Client: The target is UPF0235 protein C0630_08145, from Gammaproteobacteria. What chemical problem does its surface pose for a nanobody?

Consultant: The site is mostly beta strand, with hydrophobic side chains lying among acidic and basic ones. Covering hydrophobic groups is generally favorable, but polar groups that lose their water need replacement partners.

Client: Here is the target sequence: MAILSTDWYRWEGDDLLLRLRVQPRAGRDQFVGPYGDQYKVRITAPPVEGKANEHLLRFLAKAFGVSREQVSLISGDSCKNKGFRIQGPRKFPISLTKP

And here is the starting nanobody: QVQLQESGGGLVQPGGSLRLSCAASGRISSTSDMSWFRQAPGKEREFVAVATSSGGWTFYADSVQGRFTVSRDDAKNTVYLQMNSLKPEDTAVYYCAIIEVGRNVNEPDYWGQGTQVTVSS

This is the structural model for those sequences.
């Protein structure tokens, strides 16, 4: 049984907040697993911050079954440690618990 | 229309502390984030901290992590920035901002007028 870190996600009402550790230039987009107080994710985009962020917003929207405007970057515009908000997720590509 | 008014800026010695406040007037969406940015002379405005709700999650720029604490009181539509262990490089005009639904951290919908913080011997 994997030990789930509660520090990488949080619910605020129906909004899901995530702390992601981003690894760019991967072979495919992939949710990897908990990594300290973050969840590690790999993306195919290059490590150019504008391109990586845009790619992540689209990837998360598709993965969590929401439209692009329901995903926003809260923090980490220029670094690998990024915070995201997902409004009303309808799909769950990773294991998490809603209280 | 949302209006933001910062207060609490001033002159402080290195190692000192200041607490900034920013009150919002008008309607704020329940999903809005309240944030702080700063701009030093000759530099671009940069993100400092954000709070998602009263008692919610907070995020910080690396340069202030561990020294600054952002918080908010949603009943008062007010965001605070407690700045400890201040350094000369923290000298800047500090701006309060509101980021509404569907916006990213670099796309605030509303900005305050700014408050000067000067850290000098």
């Amino acid at each position: 049984m994997a030990i789930l870190s509660t520090d990488w996600y949080r619910w605020e009402g129906d909004d899901l907040l995530l702390r992601l550790r981003v690894q760019p230039r991967a072979g495919r987009d992939q949710f990897v697993g908990p990594y300290g107080d973050q969840y590690k994710v790999r993306i195919t985009a290059p490590p150019v911050e504008g391109k990586a962020n845009e790619h992540l917003l689209r990837f998360l929207a598709k993965a969590f079954g929401v439209s692009r405007e329901q995903v926003s970057l809260i923090s980490g515009d220029s670094c690998k440690n990024k915070g995201f908000r997902i409004q009303g997720p309808r799909k769950f590509p990773i294991s998490l618990t809603k209280p | 229309q949302v209006q933001l008014q910062e207060s609490g800026g001033g002159l402080v010695q290195p190692g000192g502390s200041l607490r900034l406040s920013c009150a919002a007037s008008g309607r704020i969406s329940s999903t809005s984030d309240m944030s702080w940015f700063r701009q030093a002379p000759g530099k671009e405005r940069e993100f400092v901290a954000v709070a998602t709700s009263s008692g919610g999650w907070t995020f910080y720029a690396d340069s202030v992590q561990g020294r600054f604490t952002v918080s908010r009181d949603d009943a008062k539509n007010t965001v605070y920035l407690q700045m400890n262990s201040l350094k000369p490089e923290d000298t800047a005009v500090y701006y309060c901002a509101i980021i509404e639904v569907g916006r990213n951290v670099n796309e605030p919908d509303y900005w305050g007028q700014g408050t000067q913080v000067t850290v000098s011997s």

How should I read the outcomes?

Consultant: Structures and binding outcomes alike are computed, and none has been measured. Each design is compared with the working design, meaning the best so far. Numbering is sequential along each chain and follows no antibody scheme.

Client: What does D33K do in the binder's CDR1?

Consultant: It is predicted to bind worse than the start and is dropped. The substitution reverses a charge, but neither version has a reliable pose, so contacts cannot explain the difference.

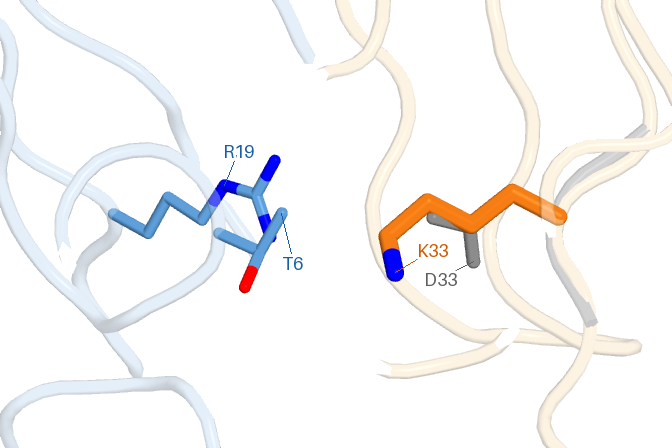
D33K near target T6 and R19, with the old binder laid onto the new pose, the old side chain gray, the new one orange and target residues blue. Dashes in these pictures mark polar contacts in a single prediction; the text goes by what most predictions agree on, which may be fewer bonds.

Client: And D33L, at the same position?

Consultant: This one is predicted to bind better and becomes the working design. Where aspartate gives no dependable pose, leucine rests against target I74. That hydrophobic neighbor probably suits a nonpolar side chain more than either charge.

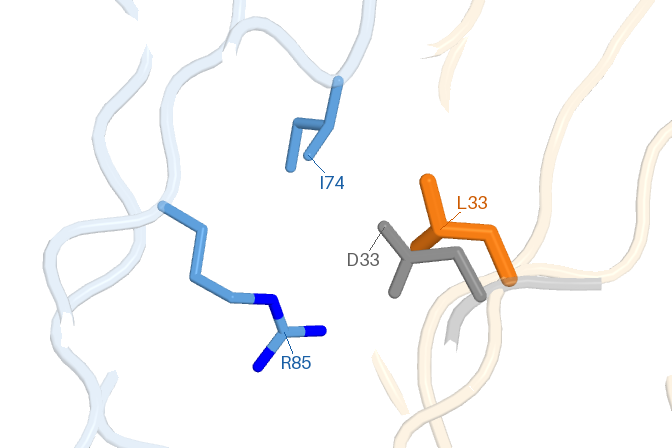
D33L with target I74 and R85.

Client: How does R103T fare in CDR3?

Consultant: It is predicted to bind far worse, so arginine stays. Binder R103 only grazes target S72 and L73, yet with threonine the pose becomes uncertain. Such light contacts don't account for so large a loss.

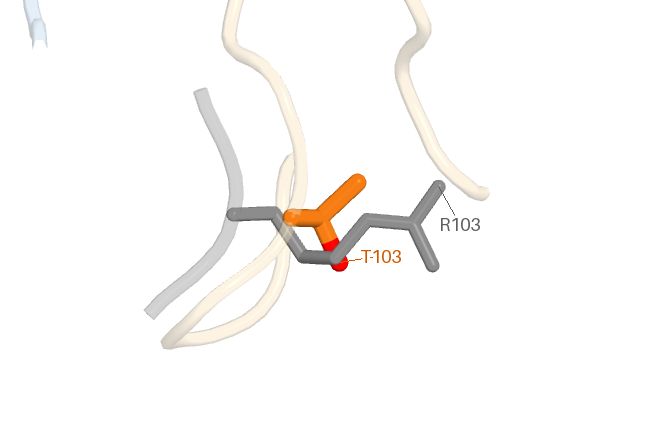
R103T, with no target residue close enough to be drawn.

Client: What about V105M, further along that loop?

Consultant: Predicted binding is much worse, and valine is kept. Binder V105 lies against target I74, and its backbone hydrogen bonds to the backbone of target L73. Methionine leaves no trustworthy pose. Short, branched valine favors an extended backbone, which may help it pair with the target's strand.

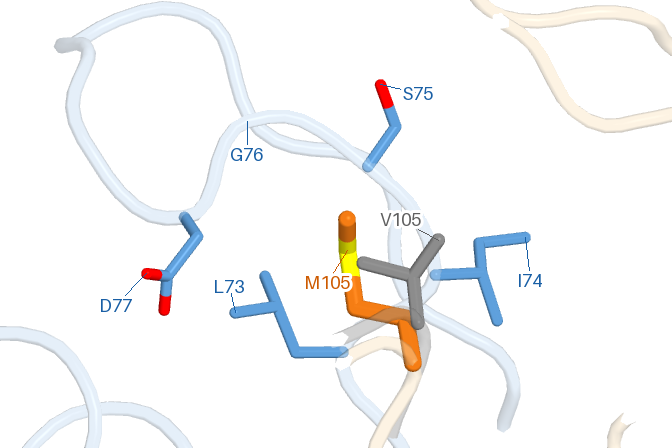
V105M beside target L73, I74, S75, G76 and D77.

Client: What happens with R103E in CDR3?

Consultant: The design is predicted to bind far worse and is set aside. Arginine's faint contact with target S72 and L73 again gives way to an unreliable pose. Losing the positive charge could matter for both glutamate and threonine, but no salt bridge appears that would support this.

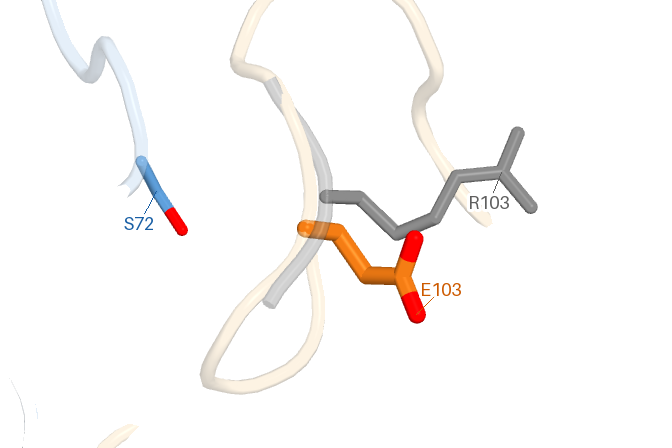
R103E with target S72.

Client: And G55Q, in CDR2?

Consultant: Predicted binding is about the same, so the working design keeps glycine. Either residue hydrogen bonds to target R10 through its backbone, which may be why the side chain matters little. Binder G56 gains a backbone bond to that arginine too, without evident benefit.

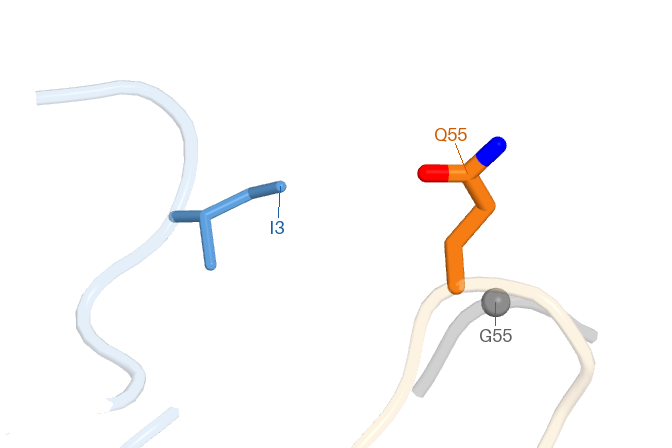
G55Q with target I3.

Client: What comes of W57M, also in CDR2?

Consultant: It is predicted to bind better and is carried forward with D33L. Tryptophan spreads across target W8, Y9, R10, L17, L18 and R19, while methionine touches just Y9, L17 and R19. Binder N104 and V105 also lose their hydrogen bonds to the backbone of target L73. A flexible hydrophobic chain may fit this patch more comfortably than a rigid ring system, though the contacts alone don't explain the gain.

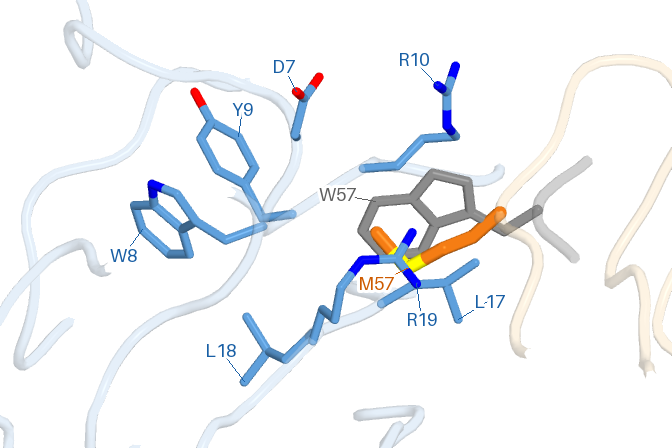
W57M among target W8, Y9, R10, L17, L18 and R19.

Client: How about N106F in CDR3?

Consultant: That design is predicted to bind much worse and is discarded. Asparagine hydrogen bonds to target D77, whereas phenylalanine leans on target L73 and D77. The likely cost is crowding a carboxylate with a ring that offers it no hydrogen bond.

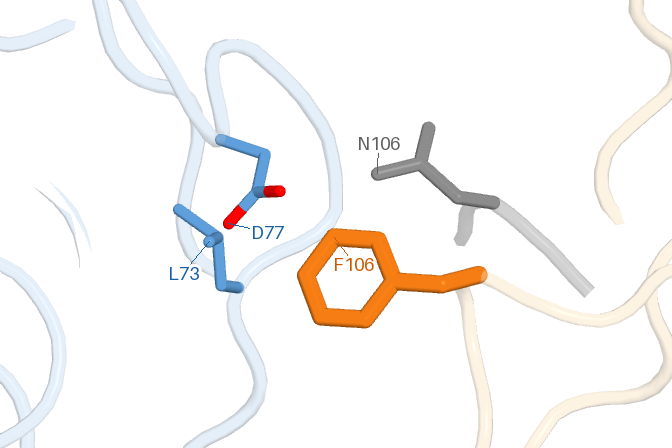
N106F with target L73 and D77.

Client: What does T52L do in CDR2?

Consultant: It makes predicted binding far worse, so threonine remains. Binder T52 hydrogen bonds to target E12 while touching target L17, and with leucine the binder cannot be placed reliably. Threonine seems suited to this mixed spot because it offers both a hydroxyl and a methyl group. Leucine is larger and has no hydroxyl.

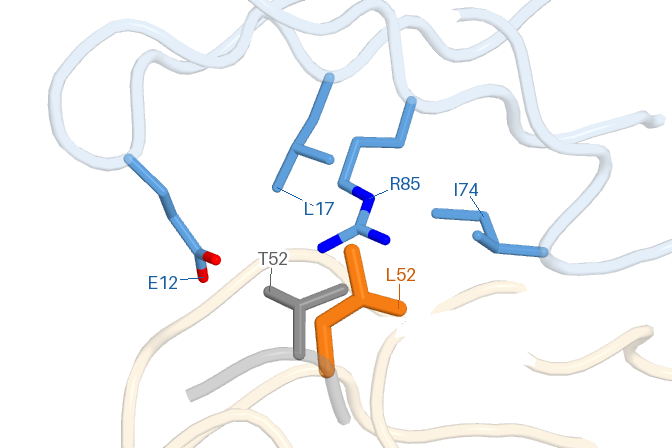
T52L with target E12, L17, I74 and R85.

Client: And L33V in CDR1?

Consultant: With valine the binder is predicted to bind worse, and leucine is retained. Leucine's contact with target I74 disappears, leaving valine just brushing target R85. Hydrophobicity alone is apparently insufficient, since the side chain also needs enough reach.

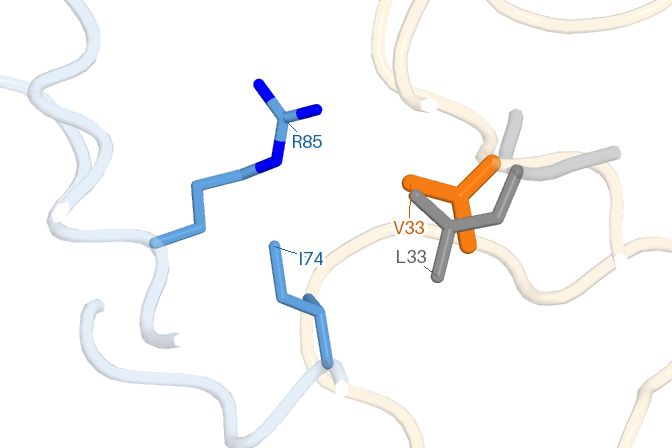
L33V with target I74 and R85.

Client: How does N106Q turn out in CDR3?

Consultant: It is predicted to bind worse, so asparagine stays. Glutamine preserves the hydrogen bond to target D77 and also presses against that residue. Keeping an amide may be why it costs less than phenylalanine, while its extra length may fit awkwardly.

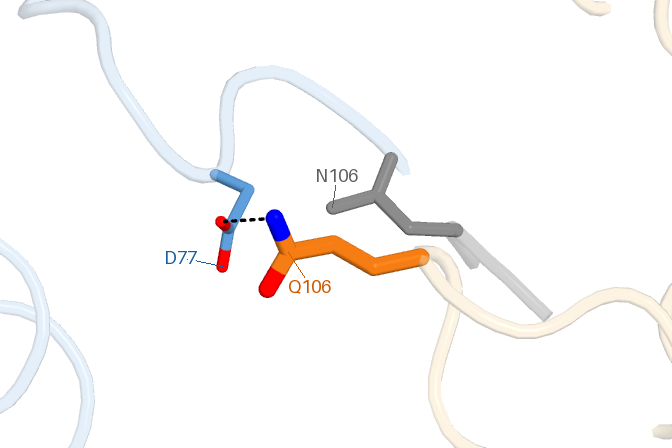
N106Q with target D77.

Client: What about V101Y, in the same loop?

Consultant: This substitution is predicted to improve binding, and it joins the working design. Valine scarcely reaches target S72 and Q87. Tyrosine lies against target D15, R85 and Q87 and hydrogen bonds to D15, plausibly because its long ring carries a hydroxyl into this polar patch.

Elsewhere, binder framework residue D62 gains a hydrogen bond to target N81, and binder N104 and V105 recover theirs to the backbone of target L73. Binder N106 loses its bond to target D77, so that bond seems dispensable in this arrangement.

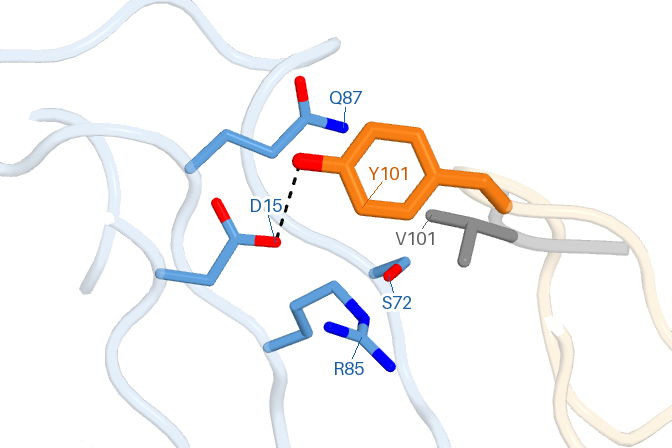
V101Y with target D15, S72, R85 and Q87.

Client: And P108A in CDR3?

Consultant: Predicted binding is essentially unchanged, and proline is kept. Neither residue makes lasting contact with the target, and the result suggests that the loop doesn't depend on proline's rigidity here.

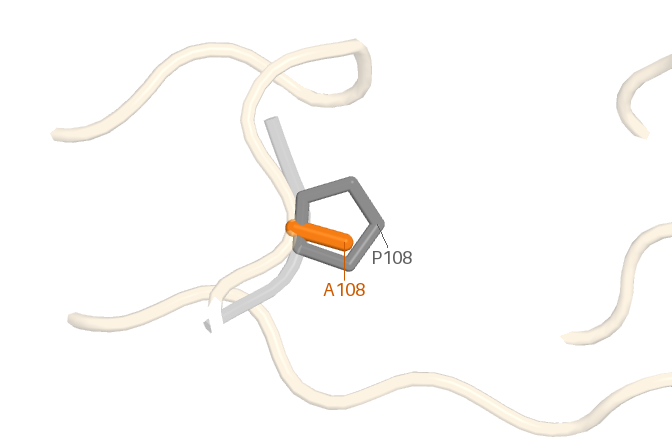
P108A, with no target residue near enough to be shown.

Client: What is the effect of S53G in CDR2?

Consultant: The design is predicted to bind about as well, so serine stays. Serine hydrogen bonds to target E12, and glycine does so through its backbone. The glutamate keeps a partner either way, which probably explains the tolerance.

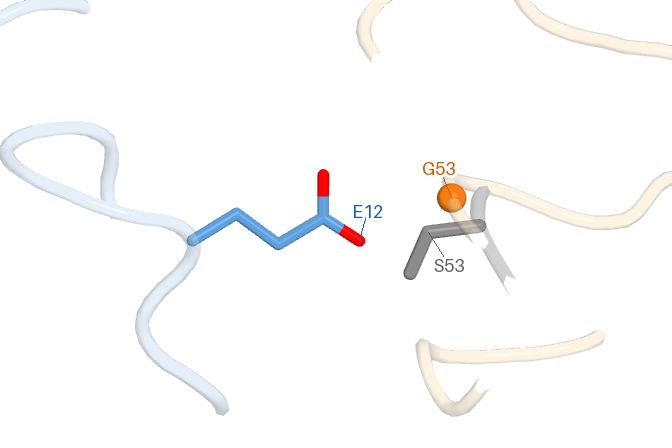
S53G with target E12.

Client: How does Y101F fare in CDR3?

Consultant: It is predicted to bind far worse, and tyrosine is retained. Phenylalanine lacks only the hydroxyl, yet it loses the hydrogen bond to target D15 and all steady contact with target D15, R85 and Q87. The pose shifts, binder D62 loses its bond to target N81, and binder N104 and V105 lose theirs to target L73. This suggests that the hydroxyl helps position the whole binder.

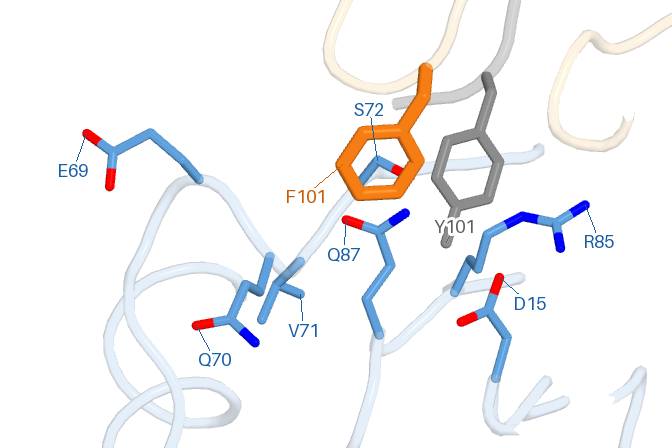
Y101F with target residues including D15, S72, R85 and Q87.

Client: What happens with R103Y in that loop?

Consultant: Much worse binding is predicted, so the working design keeps arginine. Arginine skims target S72 and L73, and tyrosine skims only L73. However, binder Y101 loses its hydrogen bond and packing with target D15, and binder N104 loses its bond to the backbone of target L73. Taken with threonine and glutamate, this hints that arginine supports the shape of CDR3, though how is unclear.

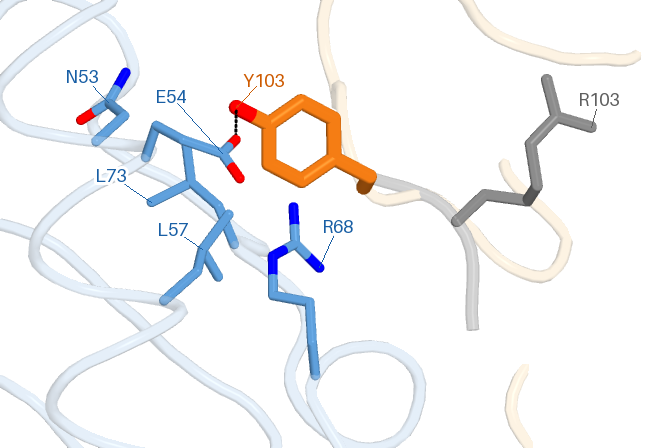
R103Y with target N53, E54, L57, R68 and L73.

Client: And S53Y in CDR2?

Consultant: That is predicted to bind far worse and is not adopted. Tyrosine sits against target E12 without serine's hydrogen bond, and binder T52 loses its own bond to that glutamate. Since glycine is tolerated, bulk is the likelier problem than the loss of serine's hydroxyl.

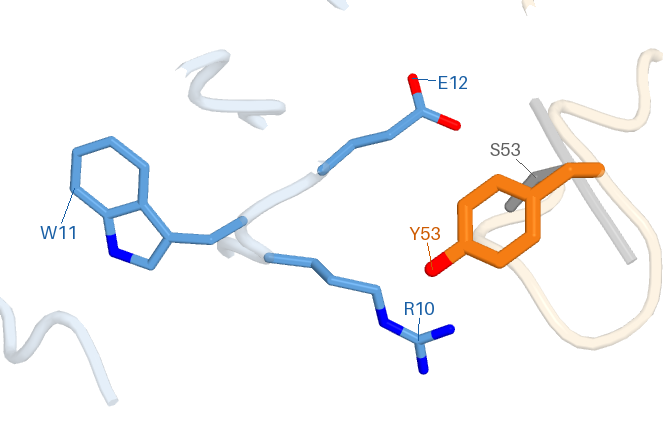
S53Y with target R10, W11 and E12.

Client: Which design is best overall?

Consultant: The one carrying D33L, W57M and V101Y. It is predicted to bind far better than the start, and its interface is modelled with confidence.

Its sequence is: QVQLQESGGGLVQPGGSLRLSCAASGRISSTSLMSWFRQAPGKEREFVAVATSSGGMTFYADSVQGRFTVSRDDAKNTVYLQMNSLKPEDTAVYYCAIIEYGRNVNEPDYWGQGTQVTVSS

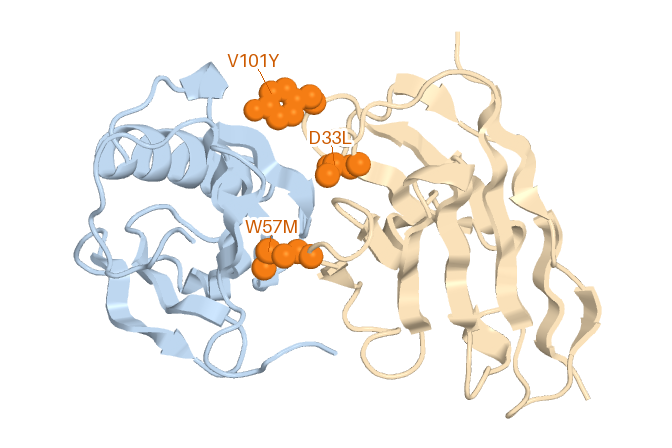
The whole final complex, with the target pale blue, the binder pale orange and the side chains changed by D33L, W57M and V101Y as orange spheres.

Client: So what does this target want from a binder?

Consultant: The predictions favor well-fitted hydrophobic side chains over target I74 and L17, with hydrogen bond partners for the acids nearby. Binder position 33 does best with leucine, which reaches target I74, and position 57 with methionine, against target Y9, R10, L17 and R19. Binder position 101 calls for tyrosine, hydroxyl included, facing target D15. Beside target E12, the preference is for threonine at binder position 52 and a small residue, serine or glycine, at 53.

In CDR3, the predictions also favor valine at 105, paired with the backbone of target L73, asparagine at 106, next to target D77, and arginine at 103, despite its slight contact.

Other parts of the modelled interface have untested preferences. Binder F59 covers target R19, I74, S75 and G83, binder N104 bonds to the backbone of target L73, and binder D62 bonds to target N81. The backbones of binder T31 and T58 bond to target R85 and R19, respectively.

Binder positions 55 and 108 tolerate the substitutions tried. The predictions argue against a charged or shorter side chain at binder position 33, larger ones at 52, 53, 105 or 106, removing the hydroxyl at 101, and assuming that R103 is free to change because it hardly meets the target.